# Side-chain requirements for a nanobody against a MerR-type domain

The site on this target, an HTH merR-type domain-containing protein from Lactobacillaceae, is largely helical and mixes charged, polar and hydrophobic side chains. A binder must bury some of this surface while compensating polar groups for the water they lose. All structures and changes in binding described here come from computation, not measurement.

Target sequence: MRIQEMAAESGLTTYALRFYERKGLVTPKRDARGDRDYSPVEQSAVHRIAMYRRAGLSVEEIKAIFTGMPTTEMITLLRTTRDKTIAQRQAMDETIAYLGEKIAHEEGRLKDGGQHIPTPSEDVDNDGLADN

Starting nanobody: EVQLAESGGGLVEPGGSLRLSCAASGRYISIFDMGWGRQAPGKQRELVATISDDGYKAYVDSVKGRFTISRDNAKNTVYLQMNSLKPEDTAVYYCNAATVTLGGIYQDSWGQGTQVTVSS

Folding the sequences together gives this model.
């Protein structure tokens, strides 16, 4: 797999892939022309780098994982990262719920009568959030 | 330790298809990156397809679009669907289980292999 395809598949830029190679996180072999060839091993490594970066781990933390971080330290890092990710999902779930309530409110205004649409000053969003 | 038993090899004509199976025992495969390697006569074993513990699939260019790796963690089994087979695909195919410690440290287990022969 060439670097352009690896970038497209991983959602990383070719710049990021070269940077991670310089940092020693992934070492693709070179073909006869000197072009990078990502074997299944390197493809899997790039996938894991992308996952850890999306989770908010630093390059240094990923490198420490890759080079044999002590087991107790690894467990702490992974738990902290999972807890932060759960909190982020919960915040996104709250946003989704807000949008759902706002959609239902606007749908109710249509069903209550396309003939009777309150003025904006008379209509209060039931979720109490800014509806503008 | 995980033990791996391959099956589904055989003799097939060029352009034909085979489906390899790898039954794992002793450990659940859900914690492993799984893969298929092959070794042609006079050549080194090469890993041709992998599937991560979370389902990410990777292939060498020579088999991409023709081979499909899959896993069924409930059955503790890995599959390789091989389509459009070529004489160059003739090899002993080995199932692989790896606990990848990121940073290039692998701990590998290999099966005993199953012969695939593509005769012209």
């Amino acid at each position: 797999m060439r670097i352009q395809e690896m970038a497209a598949e991983s959602g990383l830029t070719t710049y990021a892939l070269r940077f991670y190679e310089r940092k020693g996180l992934v070492t693709p072999k070179r073909d006869a022309r000197g072009d990078r060839d990502y074997s299944p091993v390197e493809q899997s490594a790039v996938h894991r780098i992308a996952m850890y970066r999306r989770a908010g781990l630093s390059v240094e933390e990923i490198k420490a994982i890759f080079t044999g971080m002590p087991t107790t330290e690894m467990i702490t890092l992974l738990r902290t990262t999972r807890d932060k990710t759960i909190a982020q999902r919960q915040a996104m779930d709250e946003t989704i719920a807000y949008l759902g309530e706002k959609i239902a409110h606007e749908e109710g205004r249509l069903k209550d009568g396309g003939q009777h649409i309150p003025t904006p000053s008379e209509d209060v969003d039931n979720d109490g959030l800014a509806d503008n | 330790e995980v033990q791996l038993a391959e099956s589904g090899g055989g003799l097939v004509e060029p352009g034909g298809s085979l489906r390899l199976s790898c039954a794992a025992s002793g450990r659940y495969i859900s914690i492993f990156d799984m893969g298929w390697g092959r070794q042609a006569p006079g050549k080194q074993r090469e890993l041709v397809a992998t599937i991560s513990d979370d389902g990410y699939k990777a292939y060498v260019d020579s088999v991409k679009g023709r081979f499909t790796i899959s896993r069924d963690n409930a059955k503790n089994t890995v599959y390789l669907q091989m389509n459009s087979l070529k004489p160059e695909d003739t090899a002993v195919y080995y199932c692989n289980a790896a606990t990848v410690t990121l940073g290039g440290i692998y701990q590998d287990s290999w099966g005993q292999g199953t012969q695939v022969t593509v005769s012209s």

Numbering runs sequentially along each chain, not by an antibody scheme. Every change is in the binder, and each variant is compared with the parent sequence, the best design up to that point.

## The CDR2 and CDR3 loops

The first variant combines p.Asp54Gln and p.Tyr56Leu in CDR2. The starting design has no reliable pose, so neither original residue has assignable contacts. With these changes, the modelled complex seems more loosely bound. The pose remains uncertain and offers no explanation, and the parent stays.

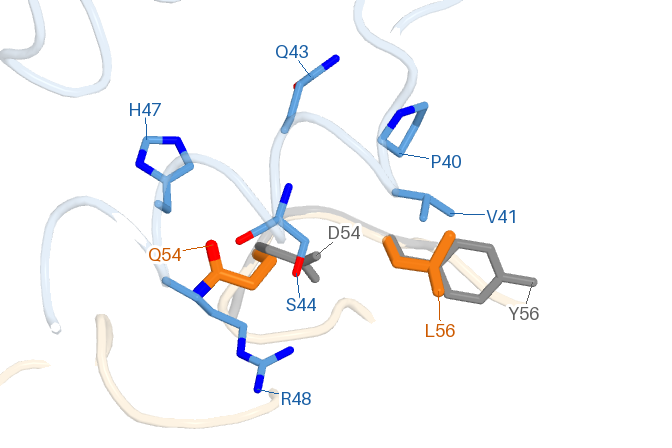
The p.Asp54Gln and p.Tyr56Leu changes near target Ser44, His47 and Arg48, with the old binder overlaid on the new pose, old side chains gray, new ones orange and target residues blue. These views use one predicted model apiece and draw its polar contacts as dashes; the text follows the consensus of the predictions, so the two can differ.

In CDR3, p.Val100Ile and p.Leu102Pro also replace residues without assignable contacts. This variant shows a predicted gain in affinity and becomes the parent sequence. A credible pose emerges, with Ile100 grazing target Ile65 and Pro102 resting against target Thr71. Proline may stiffen the loop, but the two contributions cannot be separated.

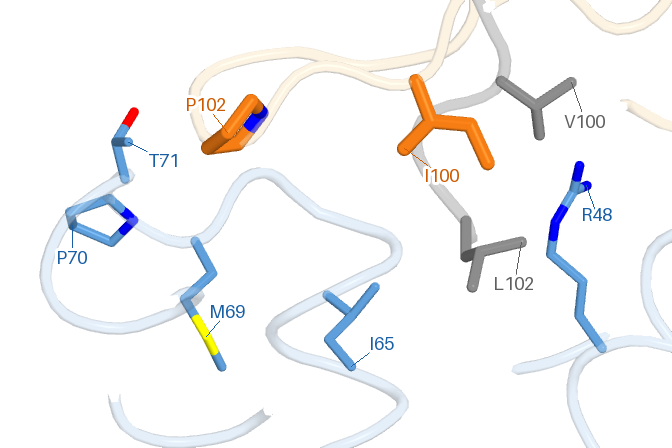
The p.Val100Ile and p.Leu102Pro changes near target Ile65 and Thr71, with the old binder overlaid on the new pose.

The change p.Tyr56Phe removes the hydroxyl from a ring lying against target Gln43, Ser44 and His47. Relative to the parent, it is predicted to disfavor complex formation and is dropped. The pose becomes uncertain, although no hydrogen bond from Tyr56 is evident in this parent to explain why.

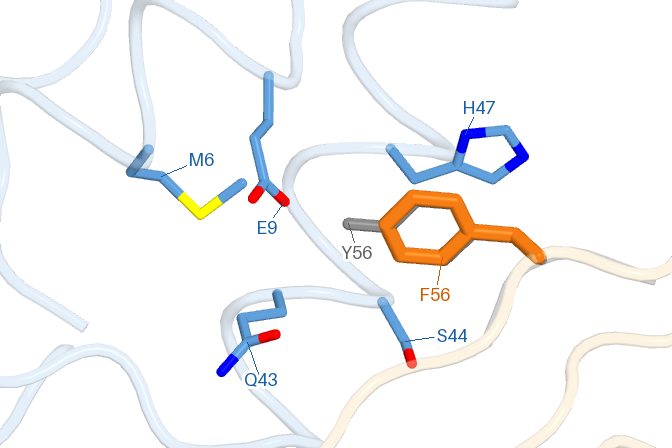
The p.Tyr56Phe change beside target Gln43, Ser44 and His47.

## Around target Arg48

The next variant pairs p.Asp53Trp in CDR2 with p.Gly104Val in CDR3. Asp53 forms a salt bridge with target Arg48, and Gly104 brushes target Gly68. Predicted affinity goes up, and both changes are carried forward. Trp53 only skims Arg48, Val104 has no persistent contact, and binder Thr50 loses its hydrogen bond to target Ser44. These contacts do not explain the gain.

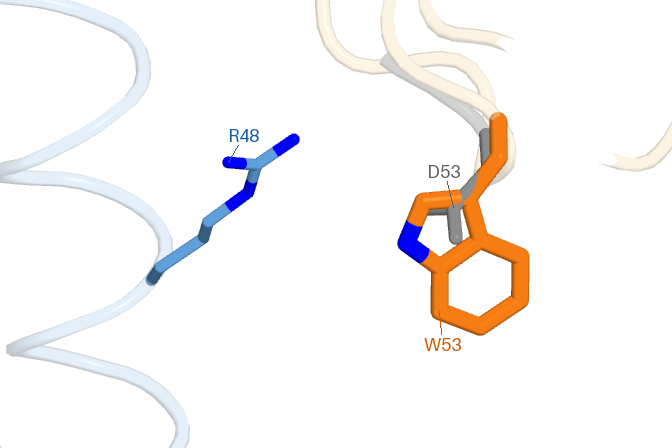
The p.Asp53Trp change beside target Arg48.

In CDR2, p.Ser52Ile replaces a serine that makes no lasting contact. The computed effect is favorable, and this variant becomes the parent. Ile52 packs against target Arg48, and the bond from binder Thr50 to target Ser44 returns. The branched hydrocarbon probably covers the aliphatic part of the arginine, which serine is too small and polar to do.

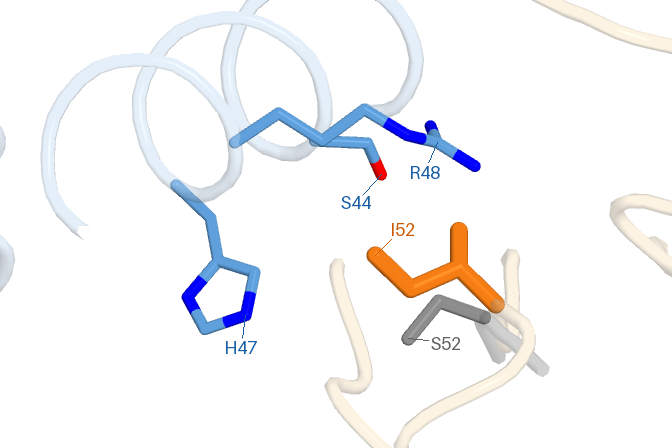
The p.Ser52Ile change near target Ser44, His47 and Arg48.

The pair p.Trp53Asp and p.Thr101Gly replaces a tryptophan skimming target Arg48 and a CDR3 threonine packed against target Arg48 and Phe66. The modelled complex seems about as tightly bound, so the parent is kept. Asp53 regains its salt bridge, Gly101 grazes target Gly68, and binder Ile52 adds contact with target Ser44. Either the threonine's packing is dispensable or the gains offset its loss.

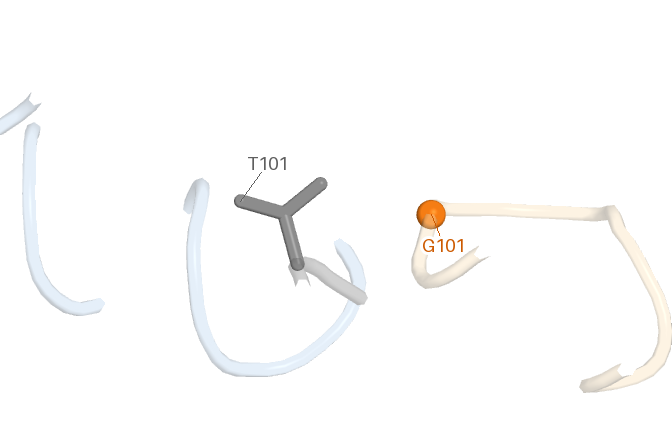
The p.Thr101Gly change, with the old binder overlaid on the new pose and no target residue near enough to draw.

## CDR2 position 56 and the CDR3 loop

Another variant combines p.Trp53Asp, at the edge of target Arg48, with p.Tyr56Phe. Tyr56 now hydrogen-bonds to target Glu9 as well as lying against Gln43, Ser44 and His47. Predicted affinity is essentially unchanged, and the parent stands. Phe56 keeps Ser44 and His47, Asp53 pairs with Arg48, and binder Lys64 gains a salt bridge to Glu9. This parent may be anchored well enough to spare the hydroxyl.

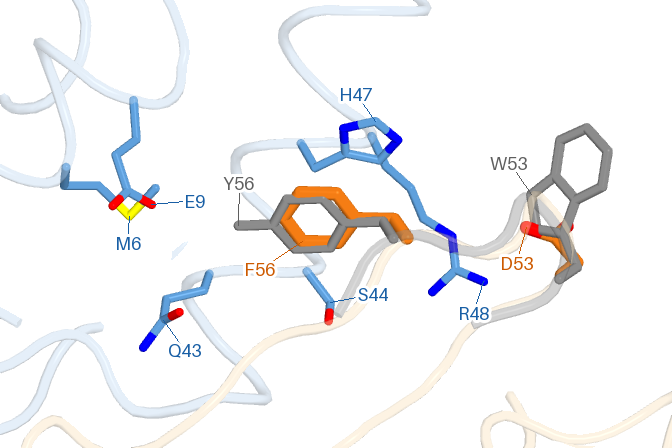
The p.Tyr56Phe and p.Trp53Asp changes among target Glu9, Ser44, His47 and Arg48.

The change p.Tyr56Asn puts a short amide in place of the ring that contacts target Glu9, Gln43, Ser44 and His47. It is predicted to strongly disfavor complex formation and is rejected. No dependable pose remains. Asparagine can form hydrogen bonds but probably lacks the ring's reach and broad packing surface.

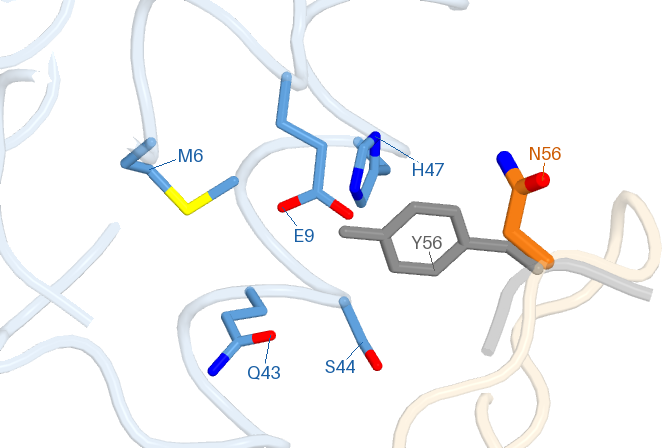
The p.Tyr56Asn change near target Glu9, Gln43, Ser44 and His47.

The reversion p.Val104Gly removes a side chain with no persistent target contact. Predicted affinity stays about the same, and Val104 is retained. Gly104 lightly touches target Thr67 and Gly68, suggesting that the valine contributes little in this parent.

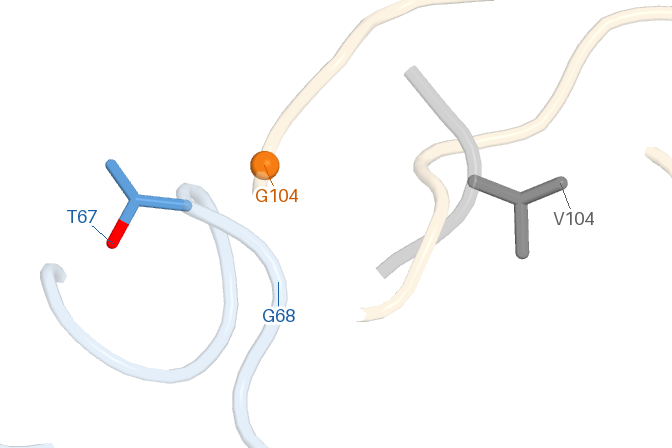
The p.Val104Gly change near target Thr67 and Gly68, with the old binder overlaid on the new pose.

The pair p.Ile52Pro and p.Ile100Leu alters one isoleucine packed against target Arg48 and another that now has no steady contact. The computed effect is strongly unfavorable, and neither is adopted. Pro52 only grazes target Ser44 and Arg48, Leu100 stays unengaged, and binder Tyr56 loses its bond to target Glu9. Proline may distort CDR2, although its effect is not isolated.

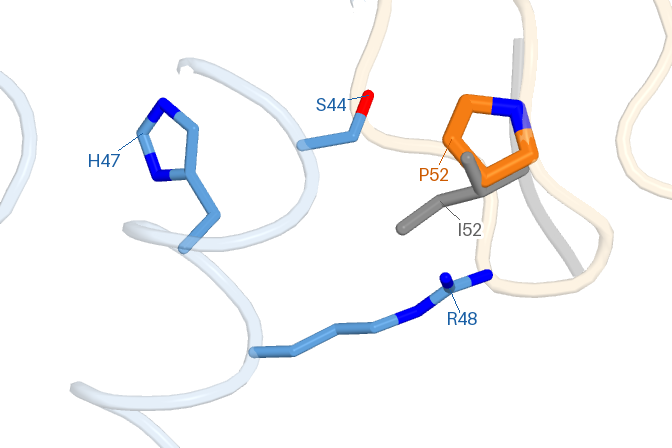
The p.Ile52Pro change near target Ser44, His47 and Arg48.

Next, p.Tyr56Ala accompanies p.Pro102Arg. Tyr56 spans target Glu9, Gln43, Ser44 and His47, while Pro102 now brushes target Phe66, Gly68 and Met69. The modelled complex seems far more loosely bound, so the parent stays. The pose is no longer reliable. Losing the ring is a plausible cause, but a bulky charge replacing proline could also contribute.

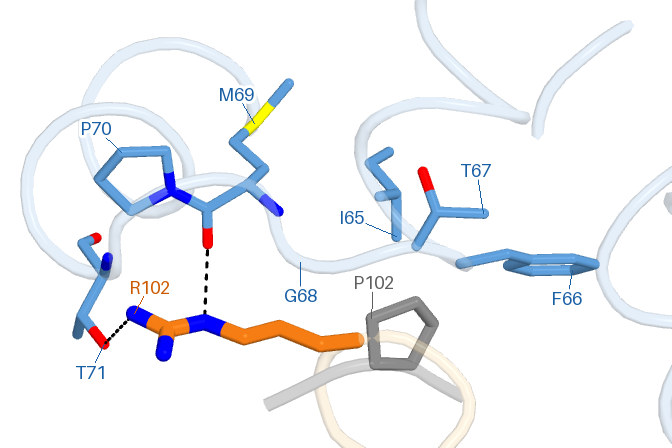
The p.Pro102Arg change beside the target stretch from Ile65 to Thr71.

The variant with p.Ile52Ser and p.Ile105Phe changes the residue covering target Arg48 and a CDR3 residue without lasting contacts. It shows a large predicted loss in affinity and is discarded. Neither new residue engages the target steadily. Since p.Ser52Ile alone improved the prediction, its reversal is the likelier cause.

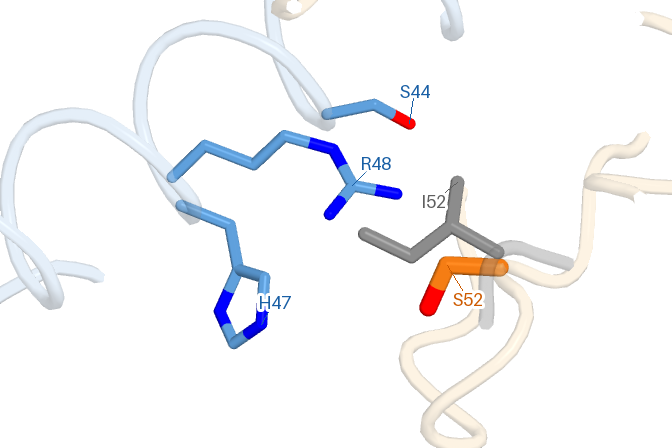
The p.Ile52Ser change near target Ser44, His47 and Arg48.

## CDR2 position 53

On its own, p.Trp53Asp replaces the indole that skims target Arg48. It is predicted to leave complex formation about unaffected, and Trp53 stays. The salt bridge returns, while binder Ile52 and Asp54 gain packing against target Ser44 and His47, respectively. The ion pair may only repay the cost of shedding water. With neither position 53 nor 104 sensitive to reversion here, their earlier joint gain remains unassigned.

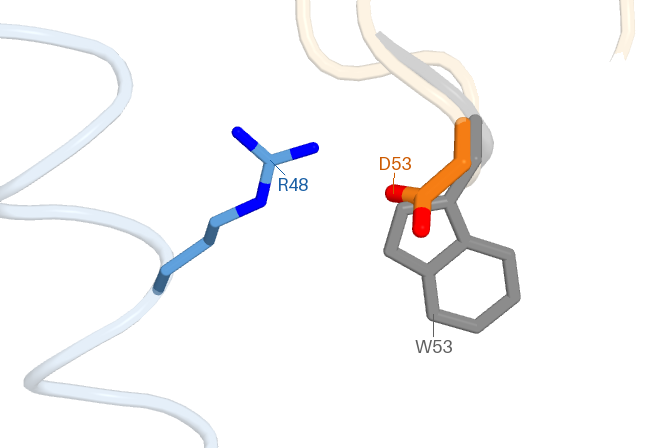
The p.Trp53Asp change beside target Arg48.

Combining p.Trp53Asp with p.Thr99Arg alters the same light contact and a CDR3 threonine with no steady partner. Predicted affinity holds roughly level, and the parent is kept. Asp53 again pairs with target Arg48, while Arg99 finds no lasting contact, which probably explains why its charge adds nothing.

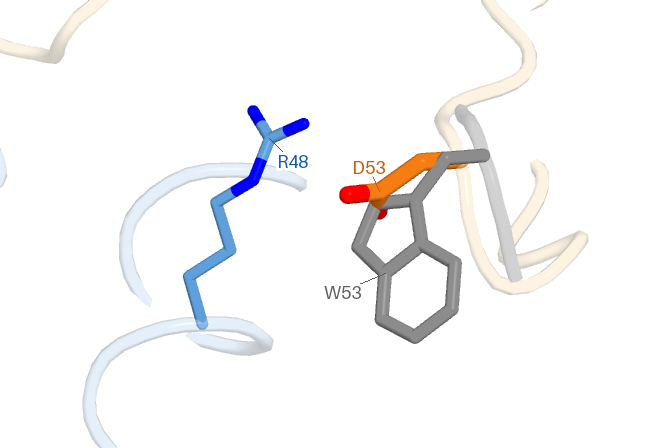
The p.Trp53Asp change, from the variant also carrying p.Thr99Arg, beside target Arg48.

## CDR2 position 56 with CDR1 and CDR3

In CDR1, p.Phe32Tyr alters a residue with no persistent contact, alongside p.Tyr56Phe at the ring bonded to target Glu9. The pair has no appreciable computed effect and is not retained. Tyr32 remains unengaged, Phe56 packs against target Gln43, Ser44 and His47, and binder Lys64 pairs with Glu9, possibly compensating for the hydroxyl.

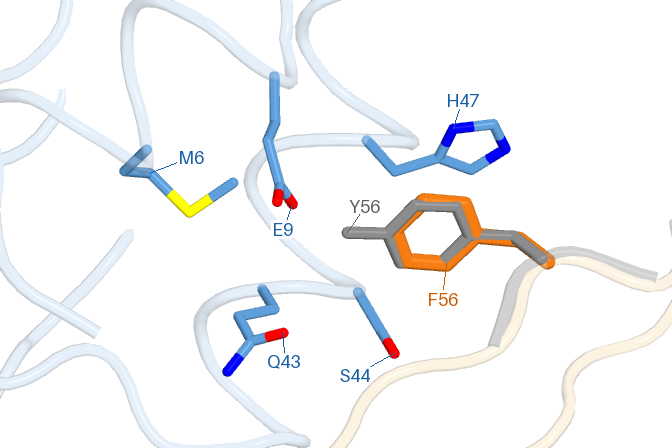
The p.Tyr56Phe change among target Glu9, Gln43, Ser44 and His47.

Pairing p.Tyr56Phe with p.Ile105Met changes that ring and an unengaged CDR3 isoleucine. The modelled complex seems about as tightly bound, leaving the parent in place. Met105 grazes target Phe66, and Phe56 keeps all three packing partners. No replacement bond to target Glu9 appears, suggesting that the ring matters more than its hydroxyl in this parent.

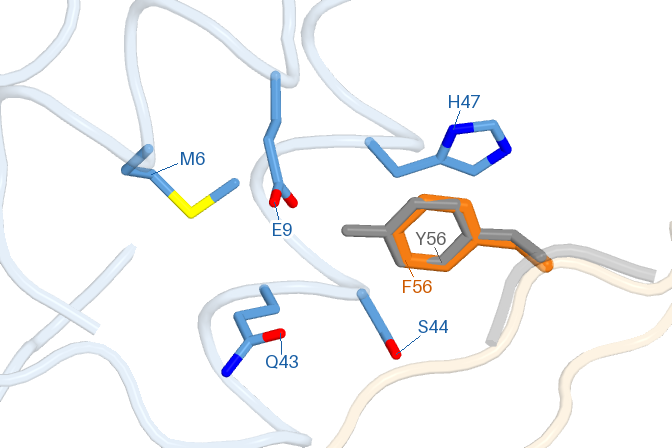
The p.Tyr56Phe change, from the variant also carrying p.Ile105Met, near target Gln43, Ser44 and His47.

The pair p.Asp33Gly and p.Tyr56Thr replaces a CDR1 aspartate salt-bridged to target Arg48 and the ring lying against target Gln43, Ser44 and His47. The variant shows a large predicted loss in affinity and is dropped. No credible pose survives. This fits the other losses of the ring, so the importance of Asp33 remains unresolved.

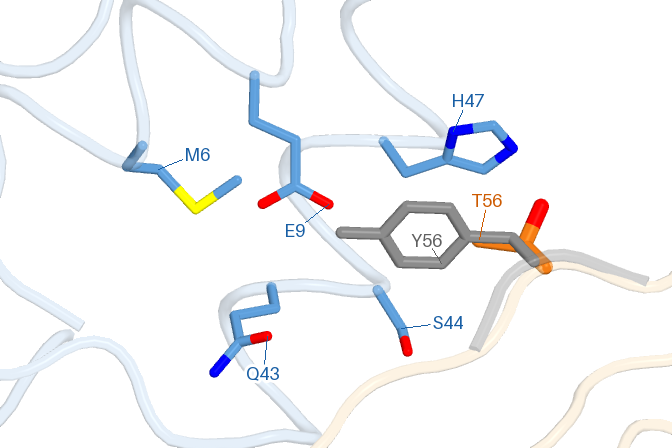
The p.Tyr56Thr change near target Glu9, Gln43, Ser44 and His47, with the variant overlaid on the parent's pose.

## The interface as a whole

The best design carries p.Ser52Ile, p.Asp53Trp, p.Val100Ile, p.Leu102Pro and p.Gly104Val. It has a confidently modelled interface and is predicted to bind far better than the start.

Final sequence: EVQLAESGGGLVEPGGSLRLSCAASGRYISIFDMGWGRQAPGKQRELVATIIWDGYKAYVDSVKGRFTISRDNAKNTVYLQMNSLKPEDTAVYYCNAATITPGVIYQDSWGQGTQVTVSS

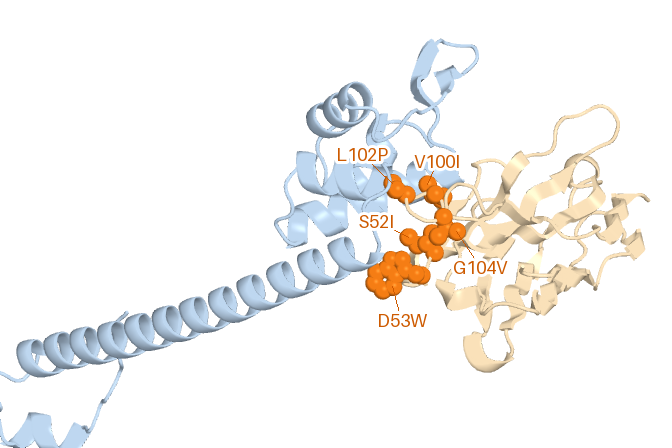
The final complex, with the target pale blue, the binder pale orange and side chains differing from the start as orange spheres.

The predictions favor an interface centered on CDR2 and the target helix bearing Gln43, Ser44, His47 and Arg48. Binder position 56 calls for an aromatic ring, with tyrosine the safer choice because phenylalanine is tolerated only in the later parent. Position 52 favors a branched hydrophobic side chain, here isoleucine, against Arg48. Position 53 accepts tryptophan or aspartate, and 104 valine or glycine. Ile100 and Pro102 are supported only as a pair.

Other modelled contacts are not tested individually. Binder Asp33 pairs with target Arg48, and Thr101 packs against Arg48 and Phe66. Binder Thr50, Asp54 and the Tyr59 backbone hydrogen-bond to target Ser44, His47 and Gln43, respectively, while Thr50, Ala58 and Val60 cover target Pro40. In the framework, Lys64 pairs with target Glu5, and Asp61 bonds to the backbone of target Met1 despite lying near acidic Glu5 and Asp37.

The predictions argue against nonaromatic residues at binder position 56, against serine and probably proline at 52, and against assuming that an extra salt bridge tightens binding.